# Minibinder mutants against an L,D-TPase catalytic domain-containing protein

The target was an L,D-TPase catalytic domain-containing protein from Rhodobacterales.

Target sequence: MSAGDMILTPRGLRFAGRVWPCSVGRGGVSTDKREGDGATPAGEHRITGMLYRPDRIARPADWAVPIGPGDLWSDDPGDEDYNLMVRAPYAGSHERLRRADRLYDLVLLTDWNWPRAERGRGSAIFLHRWRRPGFPTEGCIAFRPDHLLKIAVRITPETRLIVPETLARTLPGRLR

Starting minibinder: MREKIEEIMEEFGITDEEKLLEEFERFLEKKAPGTNMDKINEDTLKFNLQQFKHYLRKEKKKQ

Predicted complex (target, then binder):
Amino acid sequence: MSAGDMILTPRGLRFAGRVWPCSVGRGGVSTDKREGDGATPAGEHRITGMLYRPDRIARPADWAVPIGPGDLWSDDPGDEDYNLMVRAPYAGSHERLRRADRLYDLVLLTDWNWPRAERGRGSAIFLHRWRRPGFPTEGCIAFRPDHLLKIAVRITPETRLIVPETLARTLPGRLR
Amino acid sequence: MREKIEEIMEEFGITDEEKLLEEFERFLEKKAPGTNMDKINEDTLKFNLQQFKHYLRKEKKKQ
């Protein structure tokens, strides 16, 4: 764990000298995440990519990749492309990356269960903008849009996302 | 990254690594023009190689 990492805390994400308010999965933090449980996975994660809507925001960094029509993310545990970005048409269960709402105007990808996904261990764990302040996600970490941009432009190749296991006790969610 | 390149070569029966890498660079430039390769870490390169692999699968099905 280094001073340049993103560290999730009960008060928000600690990064770049401040604590950024955020929301996490409706299932809280889990050390045993499964597909569909709404939990944010504990552990040390890497940022594997940056995606953006070129029709909505300027390119945030010179390594960011635009979201195009037909870009999808597979959440189908039974498919060989589970937890991978795929291109329409795609027969498996998936979400569209080019959303009608603004949630994916800017997306940071993580390496949770990626690229060699274990079936059912979870998919599509991203950092994205929140629907509204404090609104929980299905496992992603969500931020105010201007905060997400400030975070994204400060990421380096060495930056990691730390979700401490201890948060499973303080952010337990609704798992019963 | 080396392992992902070898995986692609094996799946598609490709023997010319240099030509594959040239095609990958064209793929990435077309999708994200002006990308600064010096700022891309190994995990981000793996992500883009995985996208390239999926692109190749789609191109093969068109034949």

All complexes were modeled and all binding outcomes predicted from them, with nothing measured.

## The binder's connecting loop and third helix

Our model suggested that Asn36→Gln, in the loop between the binder's second and third helices, hindered recognition of the target relative to the starting design. Asn36 had rested against target Asp62, and their backbones had shared a hydrogen bond. Glutamine offered the same amide one carbon farther out, but the mutant could not be placed reliably, so the cause stayed unclear.

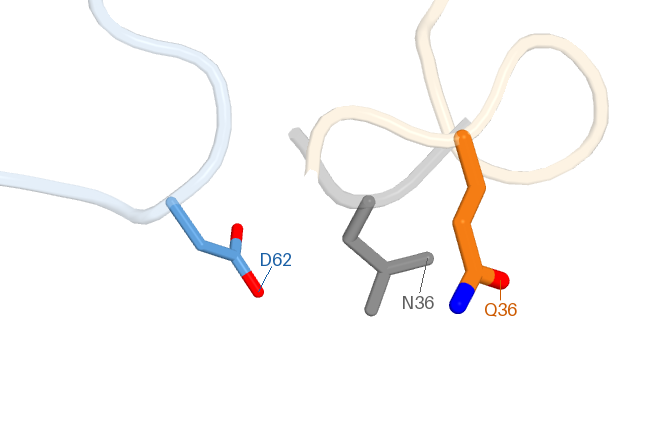
Asn36→Gln laid onto the earlier pose near target Asp62, with the old side chain gray, the new one orange and the target residue blue. In every panel, a dashed line is a polar contact in that particular model; the description keeps to bonds found in a majority of the models.

The modeled complex suggested that Arg57→Lys, in the third helix, loosened binding versus the starting design. Arg57 had formed a salt bridge with target Asp81. The mutant's pose was uncertain, but since lysine kept the positive charge, arginine's longer reach or broader hydrogen-bonding group may have mattered.

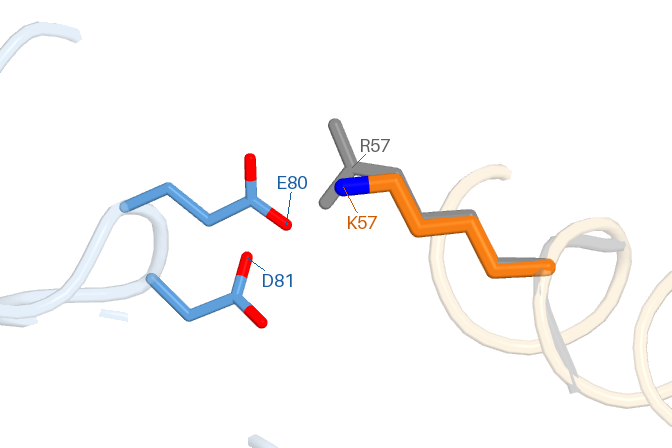
Arg57→Lys laid onto the earlier pose, with target Glu80 and Asp81.

Against the starting design, the Gln51→Lys mutant was predicted to lose on affinity. Gln51, in the third helix, had lain against Met85 on a target strand. No dependable pose emerged for lysine, though a charge might have been poorly accommodated beside that nonpolar side chain.

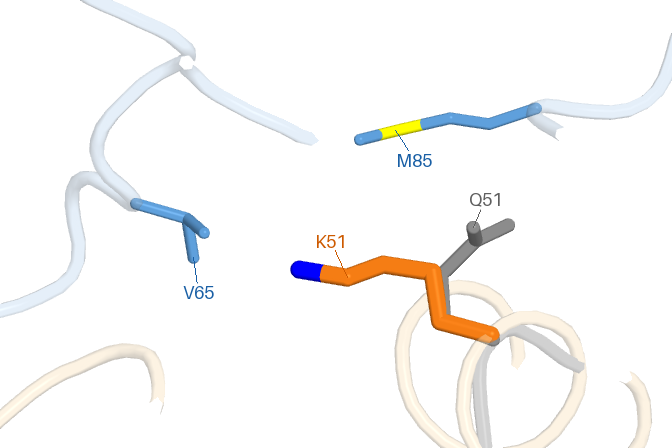
Gln51→Lys laid onto the earlier pose, with target Val65 and Met85.

Our model suggested that Asn41→Ala, in the loop, impaired recognition of the target. Asn41 had touched target Pro157 and hydrogen-bonded to its backbone. Alanine's methyl group could make no such bond, a plausible cost, although the mutant's placement was too uncertain to confirm it.

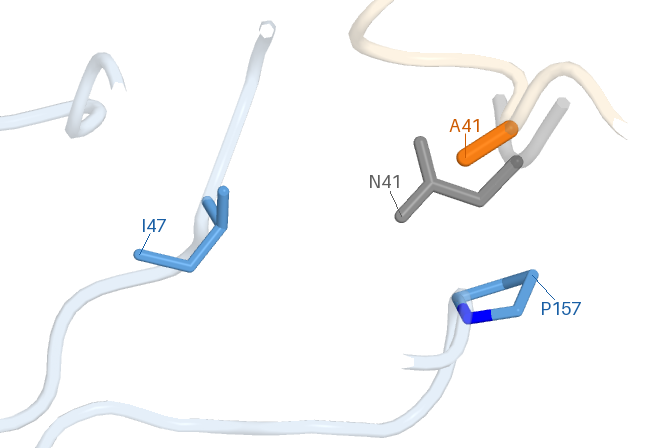
Asn41→Ala, with target Ile47 and Pro157.

The modeled complex suggested that Gln51→Val weakened binding versus the starting design, which remained the best design so far. With no trustworthy pose, the fate of the contact with target Met85 was unknown. Both a long, charged residue and a short, branched one had now fared worse here, perhaps because the site preferred glutamine's combination of reach and neutrality.

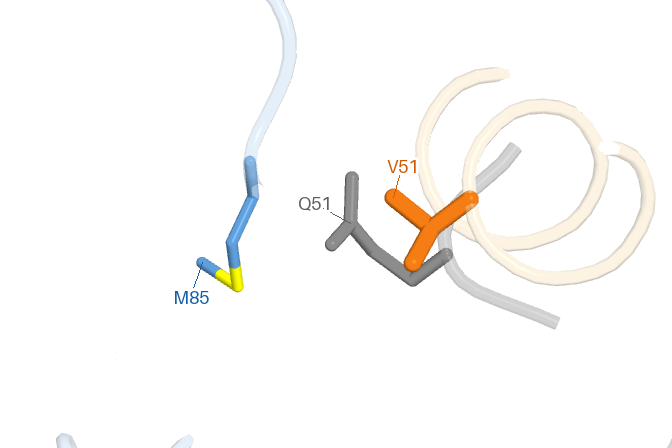
Gln51→Val, with target Met85.

Against the starting design, the Thr44→Ala mutant was predicted to win on affinity. Thr44, early in the third helix, had hydrogen-bonded to the backbone of target Thr48 and leaned on target Trp63. Alanine gave up the bond but kept the tryptophan contact. Its smaller size and stronger preference for helices may have outweighed that loss. This mutant became the best design so far, and Ala44 was carried forward.

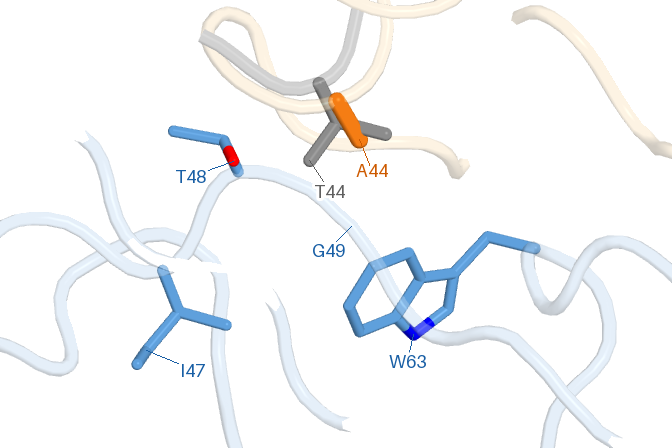
Thr44→Ala, with target Ile47, Thr48, Gly49 and Trp63.

Our model suggested that His54→Lys greatly hindered recognition compared with the Ala44 design. His54, farther along the third helix, had sat against Val86 on a target strand. A compact ring probably suited that nonpolar neighbor better than a flexible, charged chain, but the mutant gave no reliable pose to check this against.

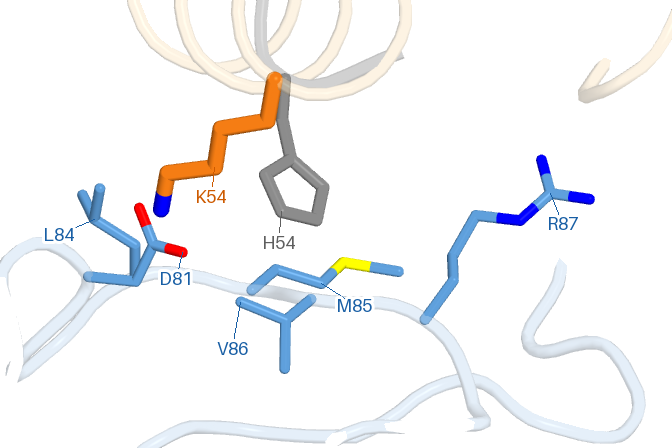
His54→Lys laid onto the earlier pose, with target Asp81, Leu84, Met85, Val86 and Arg87.

## Around target Asp62, Trp63 and the nonpolar strand surface

The modeled complex suggested that Lys39→Gly loosened binding versus the best design so far. Lys39, in the binder's loop, had only grazed target Asp62 in that design, and glycine made no lasting contact. So faint a contact explained little by itself. Added loop flexibility, or the loss of a positive charge near the aspartate, may have contributed.

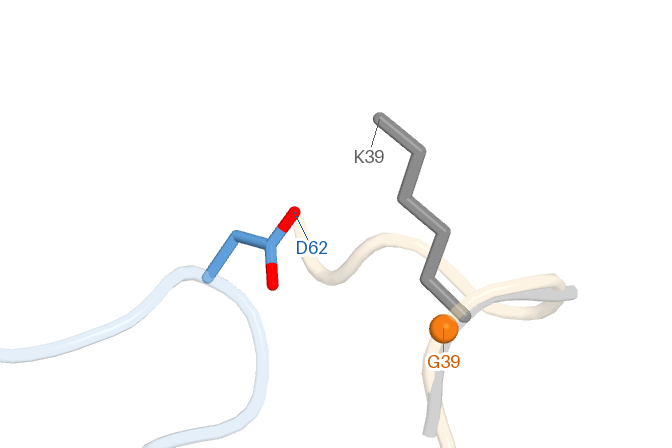
Lys39→Gly, with target Asp62.

Against the best design so far, the Ile40→Gln mutant was predicted to lose heavily on affinity. Ile40 had given the loop a hydrophobic contact with target Trp63. The mutant could not be positioned with confidence, but a polar amide was probably a poor substitute for hydrocarbon against the indole ring.

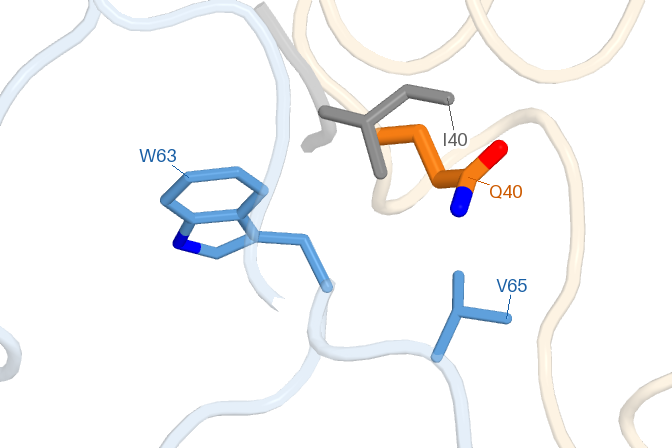
Ile40→Gln, with target Trp63 and Val65.

Our model suggested that Phe47→Arg severely hindered recognition of the target. From the third helix, Phe47 had nestled among target Leu51, Trp73, Met85, Leu109 and Trp114, a hydrophobic patch built mostly from strands. No credible pose was found for the mutant. Arginine there would presumably have sacrificed the aromatic packing and buried a charge, which is costly because it must shed its surrounding water.

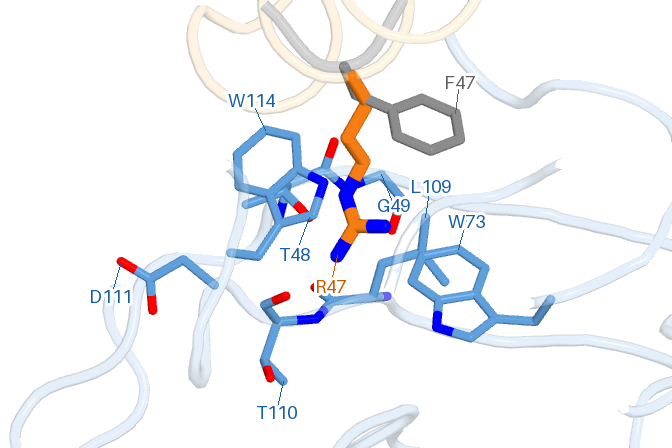
Phe47→Arg laid onto the earlier pose, with target residues including Trp73, Leu109, Asp111 and Trp114.

The modeled complex suggested that Gly34→Asp loosened binding versus the best design so far. Gly34, in the loop, had brushed target Arg59 and Asp62, whereas aspartate found no stable partner. Elsewhere, binder Asp43 lost its salt bridge with target Arg46, and binder His54 left target Val86. Glycine may have allowed a loop shape that helped seat the third helix.

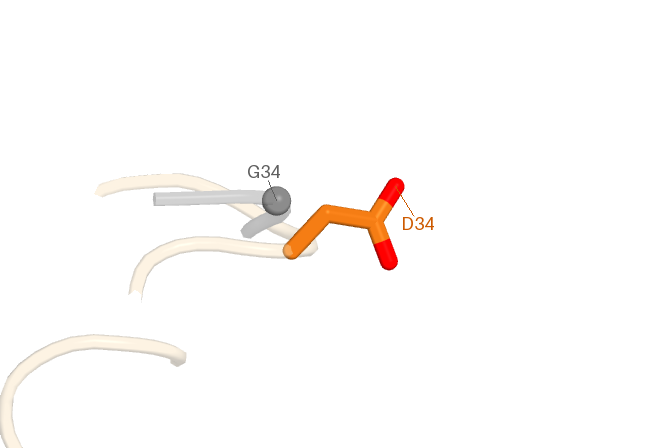
Gly34→Asp with the old binder laid onto the new pose and no target residue close enough to draw.

Against the best design so far, the Lys31→Ile mutant lost by a wide margin on predicted affinity. Lys31, in the second helix, had lain against target Val65 and formed a salt bridge with target Asp71, despite the nearby positive charge of target Arg87. The mutant's pose was unresolved. Isoleucine could supply nonpolar surface, but lysine's reach and charge were probably missed.

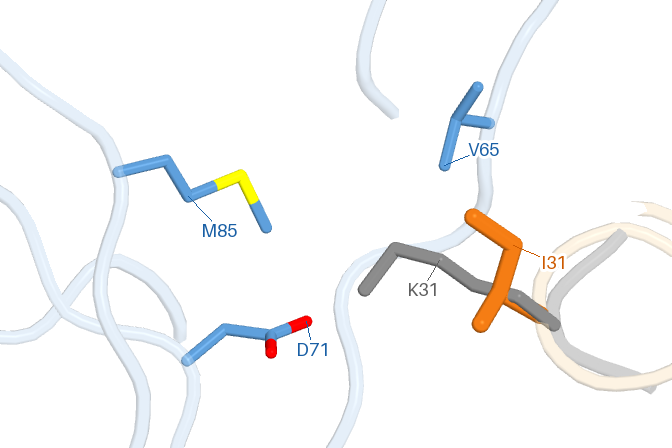
Lys31→Ile laid onto the earlier pose, with target Val65, Asp71 and Met85.

Our model suggested that Ile40→Met enhanced recognition of the target. Methionine kept isoleucine's contact with target Trp63, and the gains appeared in its neighbors. Binder Lys39 now also touched Trp63, while binder Asn41 gained hydrogen bonds to the backbones of target Ile47 and Pro157. A flexible side chain that, unlike glutamine, stayed nonpolar may have let the loop settle more closely. Met40 joined Ala44 in the best design so far.

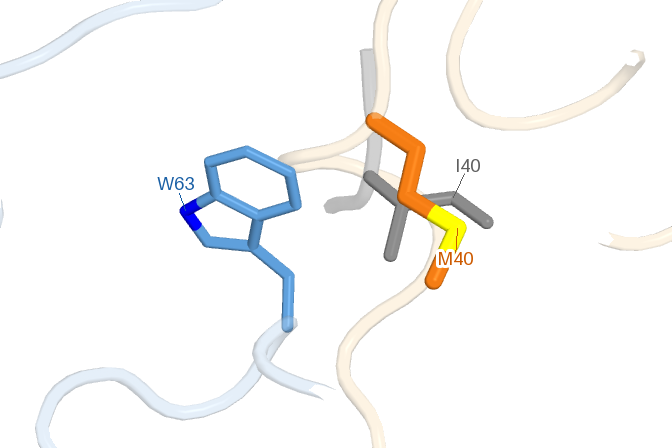
Ile40→Met, with target Trp63.

The modeled complex suggested that Asn36→Lys left binding about unchanged versus the new Met40 design. Lysine preserved the backbone hydrogen bond and packing with target Asp62, but dropped asparagine's additional hydrogen bond to it. Binder Gly34 gained a backbone hydrogen bond to target Arg59, and binder Thr35 traded its bond to Arg59 for contact with target Trp63 and a bond to the backbone of target Ala64. Binder Lys39 lost its salt bridge with Asp62, and binder Asn41 its bond to target Pro157. Gains and losses apparently canceled, and Asn36 was retained.

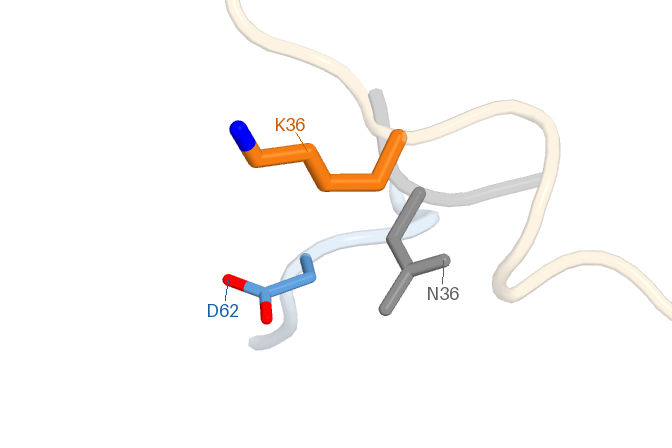
Asn36→Lys, with target Asp62.

Against the best design so far, the Asn36→Tyr mutant was predicted to lose badly on affinity. It yielded no convincing pose in which to follow asparagine's hydrogen bonds and packing with target Asp62. Since lysine had been tolerated, length alone was an unlikely cause, and the bulky, rigid ring may have disrupted the loop.

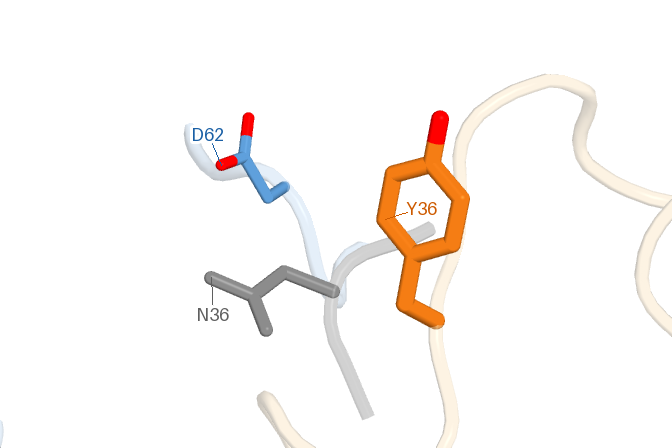
Asn36→Tyr, with target Asp62.

## Where the loop meets the third helix

Our model suggested that Asn41→Leu strongly hindered recognition of the target. Leucine kept the contact with target Pro157 and reached target Trp63 and Thr156, but forfeited the hydrogen bonds to the backbones of target Ile47 and Pro157. Binder Lys31 exchanged packing against target Val65 for a salt bridge with target Asp71. Binder Ala32 and Thr35 picked up Val65 and Trp63, respectively, while binder Lys39 left Trp63 and binder Asn36 lost a hydrogen bond to target Asp62. Together with the alanine result, this implied that position 41 needed its amide more than added nonpolar surface.

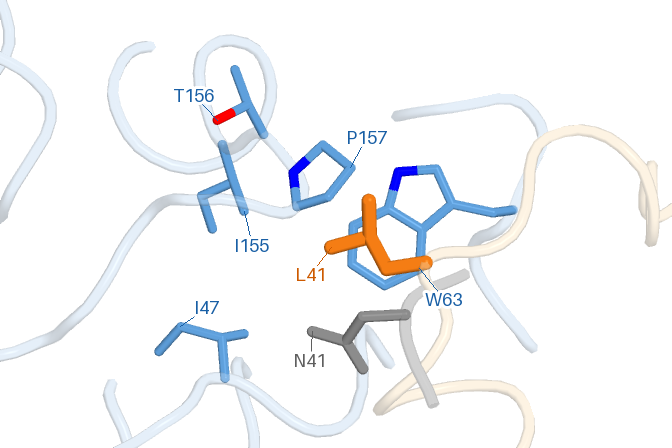
Asn41→Leu, with target Ile47, Trp63, Ile155, Thr156 and Pro157.

The modeled complex suggested that Asp43→Glu tightened binding versus the best design so far. At the start of the third helix, both residues lay against target Arg46, Thr48 and Trp114. Glutamate, however, lost the salt bridge with Arg46 and came near the like charge of target Asp111, so the contacts did not explain the gain. Its greater helix propensity was one possible reason. Glu43 was carried forward with Met40 and Ala44.

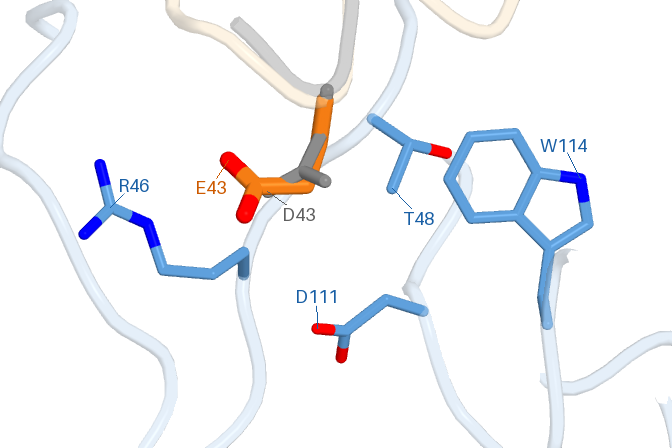
Asp43→Glu, with target Arg46, Thr48, Asp111 and Trp114.

Against that Glu43 design, the Met40→Tyr mutant was predicted to lose greatly on affinity. Tyrosine still touched target Trp63, but binder Glu43 parted from target Trp114 and binder Phe47 from target Leu51. Binder Lys31 and Arg57 gained salt bridges with target Asp71 and Asp81, respectively, although Lys31 also approached the positive target Arg87. The larger ring may have shifted the third helix on the hydrophobic patch, at a cost the salt bridges could not repay.

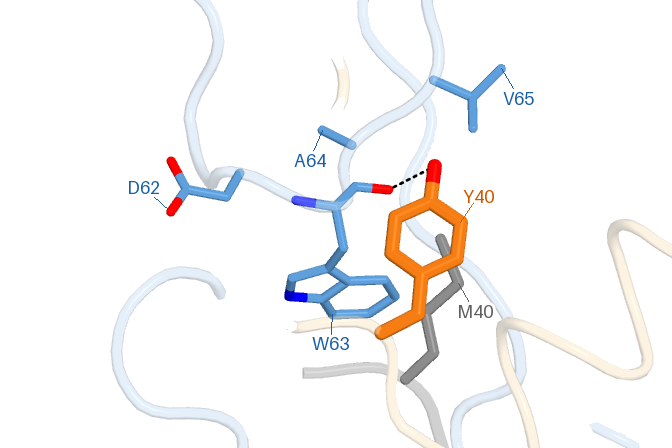
Met40→Tyr, with target Asp62, Trp63, Ala64 and Val65.

## The interface as a whole

The best design overall was Ile40→Met + Asp43→Glu + Thr44→Ala. It was predicted to bind far better than the starting design, and its interface was modeled with confidence.

Final sequence: MREKIEEIMEEFGITDEEKLLEEFERFLEKKAPGTNMDKMNEEALKFNLQQFKHYLRKEKKKQ

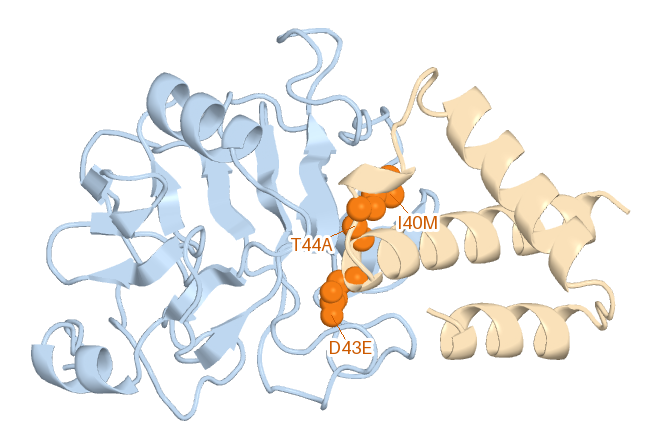
The whole final complex, with the target pale blue, the binder pale orange and the side chains of Ile40→Met + Asp43→Glu + Thr44→Ala as orange spheres.

The predictions favored a third helix anchored by the aromatic Phe47 among target Leu51, Trp73, Met85, Leu109 and Trp114. Beside it, binder Gln50, Gln51 and His54 followed the target strand from Leu84 to Val86, with His54 also hydrogen-bonding to the Met85 backbone. Neutral glutamine was preferred at binder position 51, the histidine ring at 54, and helix-friendly glutamate and alanine at 43 and 44. Arginine outperformed lysine at 57, although its salt bridge was absent from the final complex.

In the binder's loop, the predictions favored flexible, nonpolar Met40 against target Trp63 and the Asn41 amide bonded to the target backbone. Target Asp62 was best served by positive Lys39 and by Asn36, where lysine did about as well. Glycine was preferred at binder position 34, as was lysine at 31, beside target Val65.

The models argued against positive charge at binder positions 47, 51 and 54, tyrosine or glutamine at 36 and 40, branched nonpolar residues at 31 and 51, and removing the amide at 41. Overall, they favored preserving the hydrophobic anchor and the loop's fit over adding salt bridges at their expense.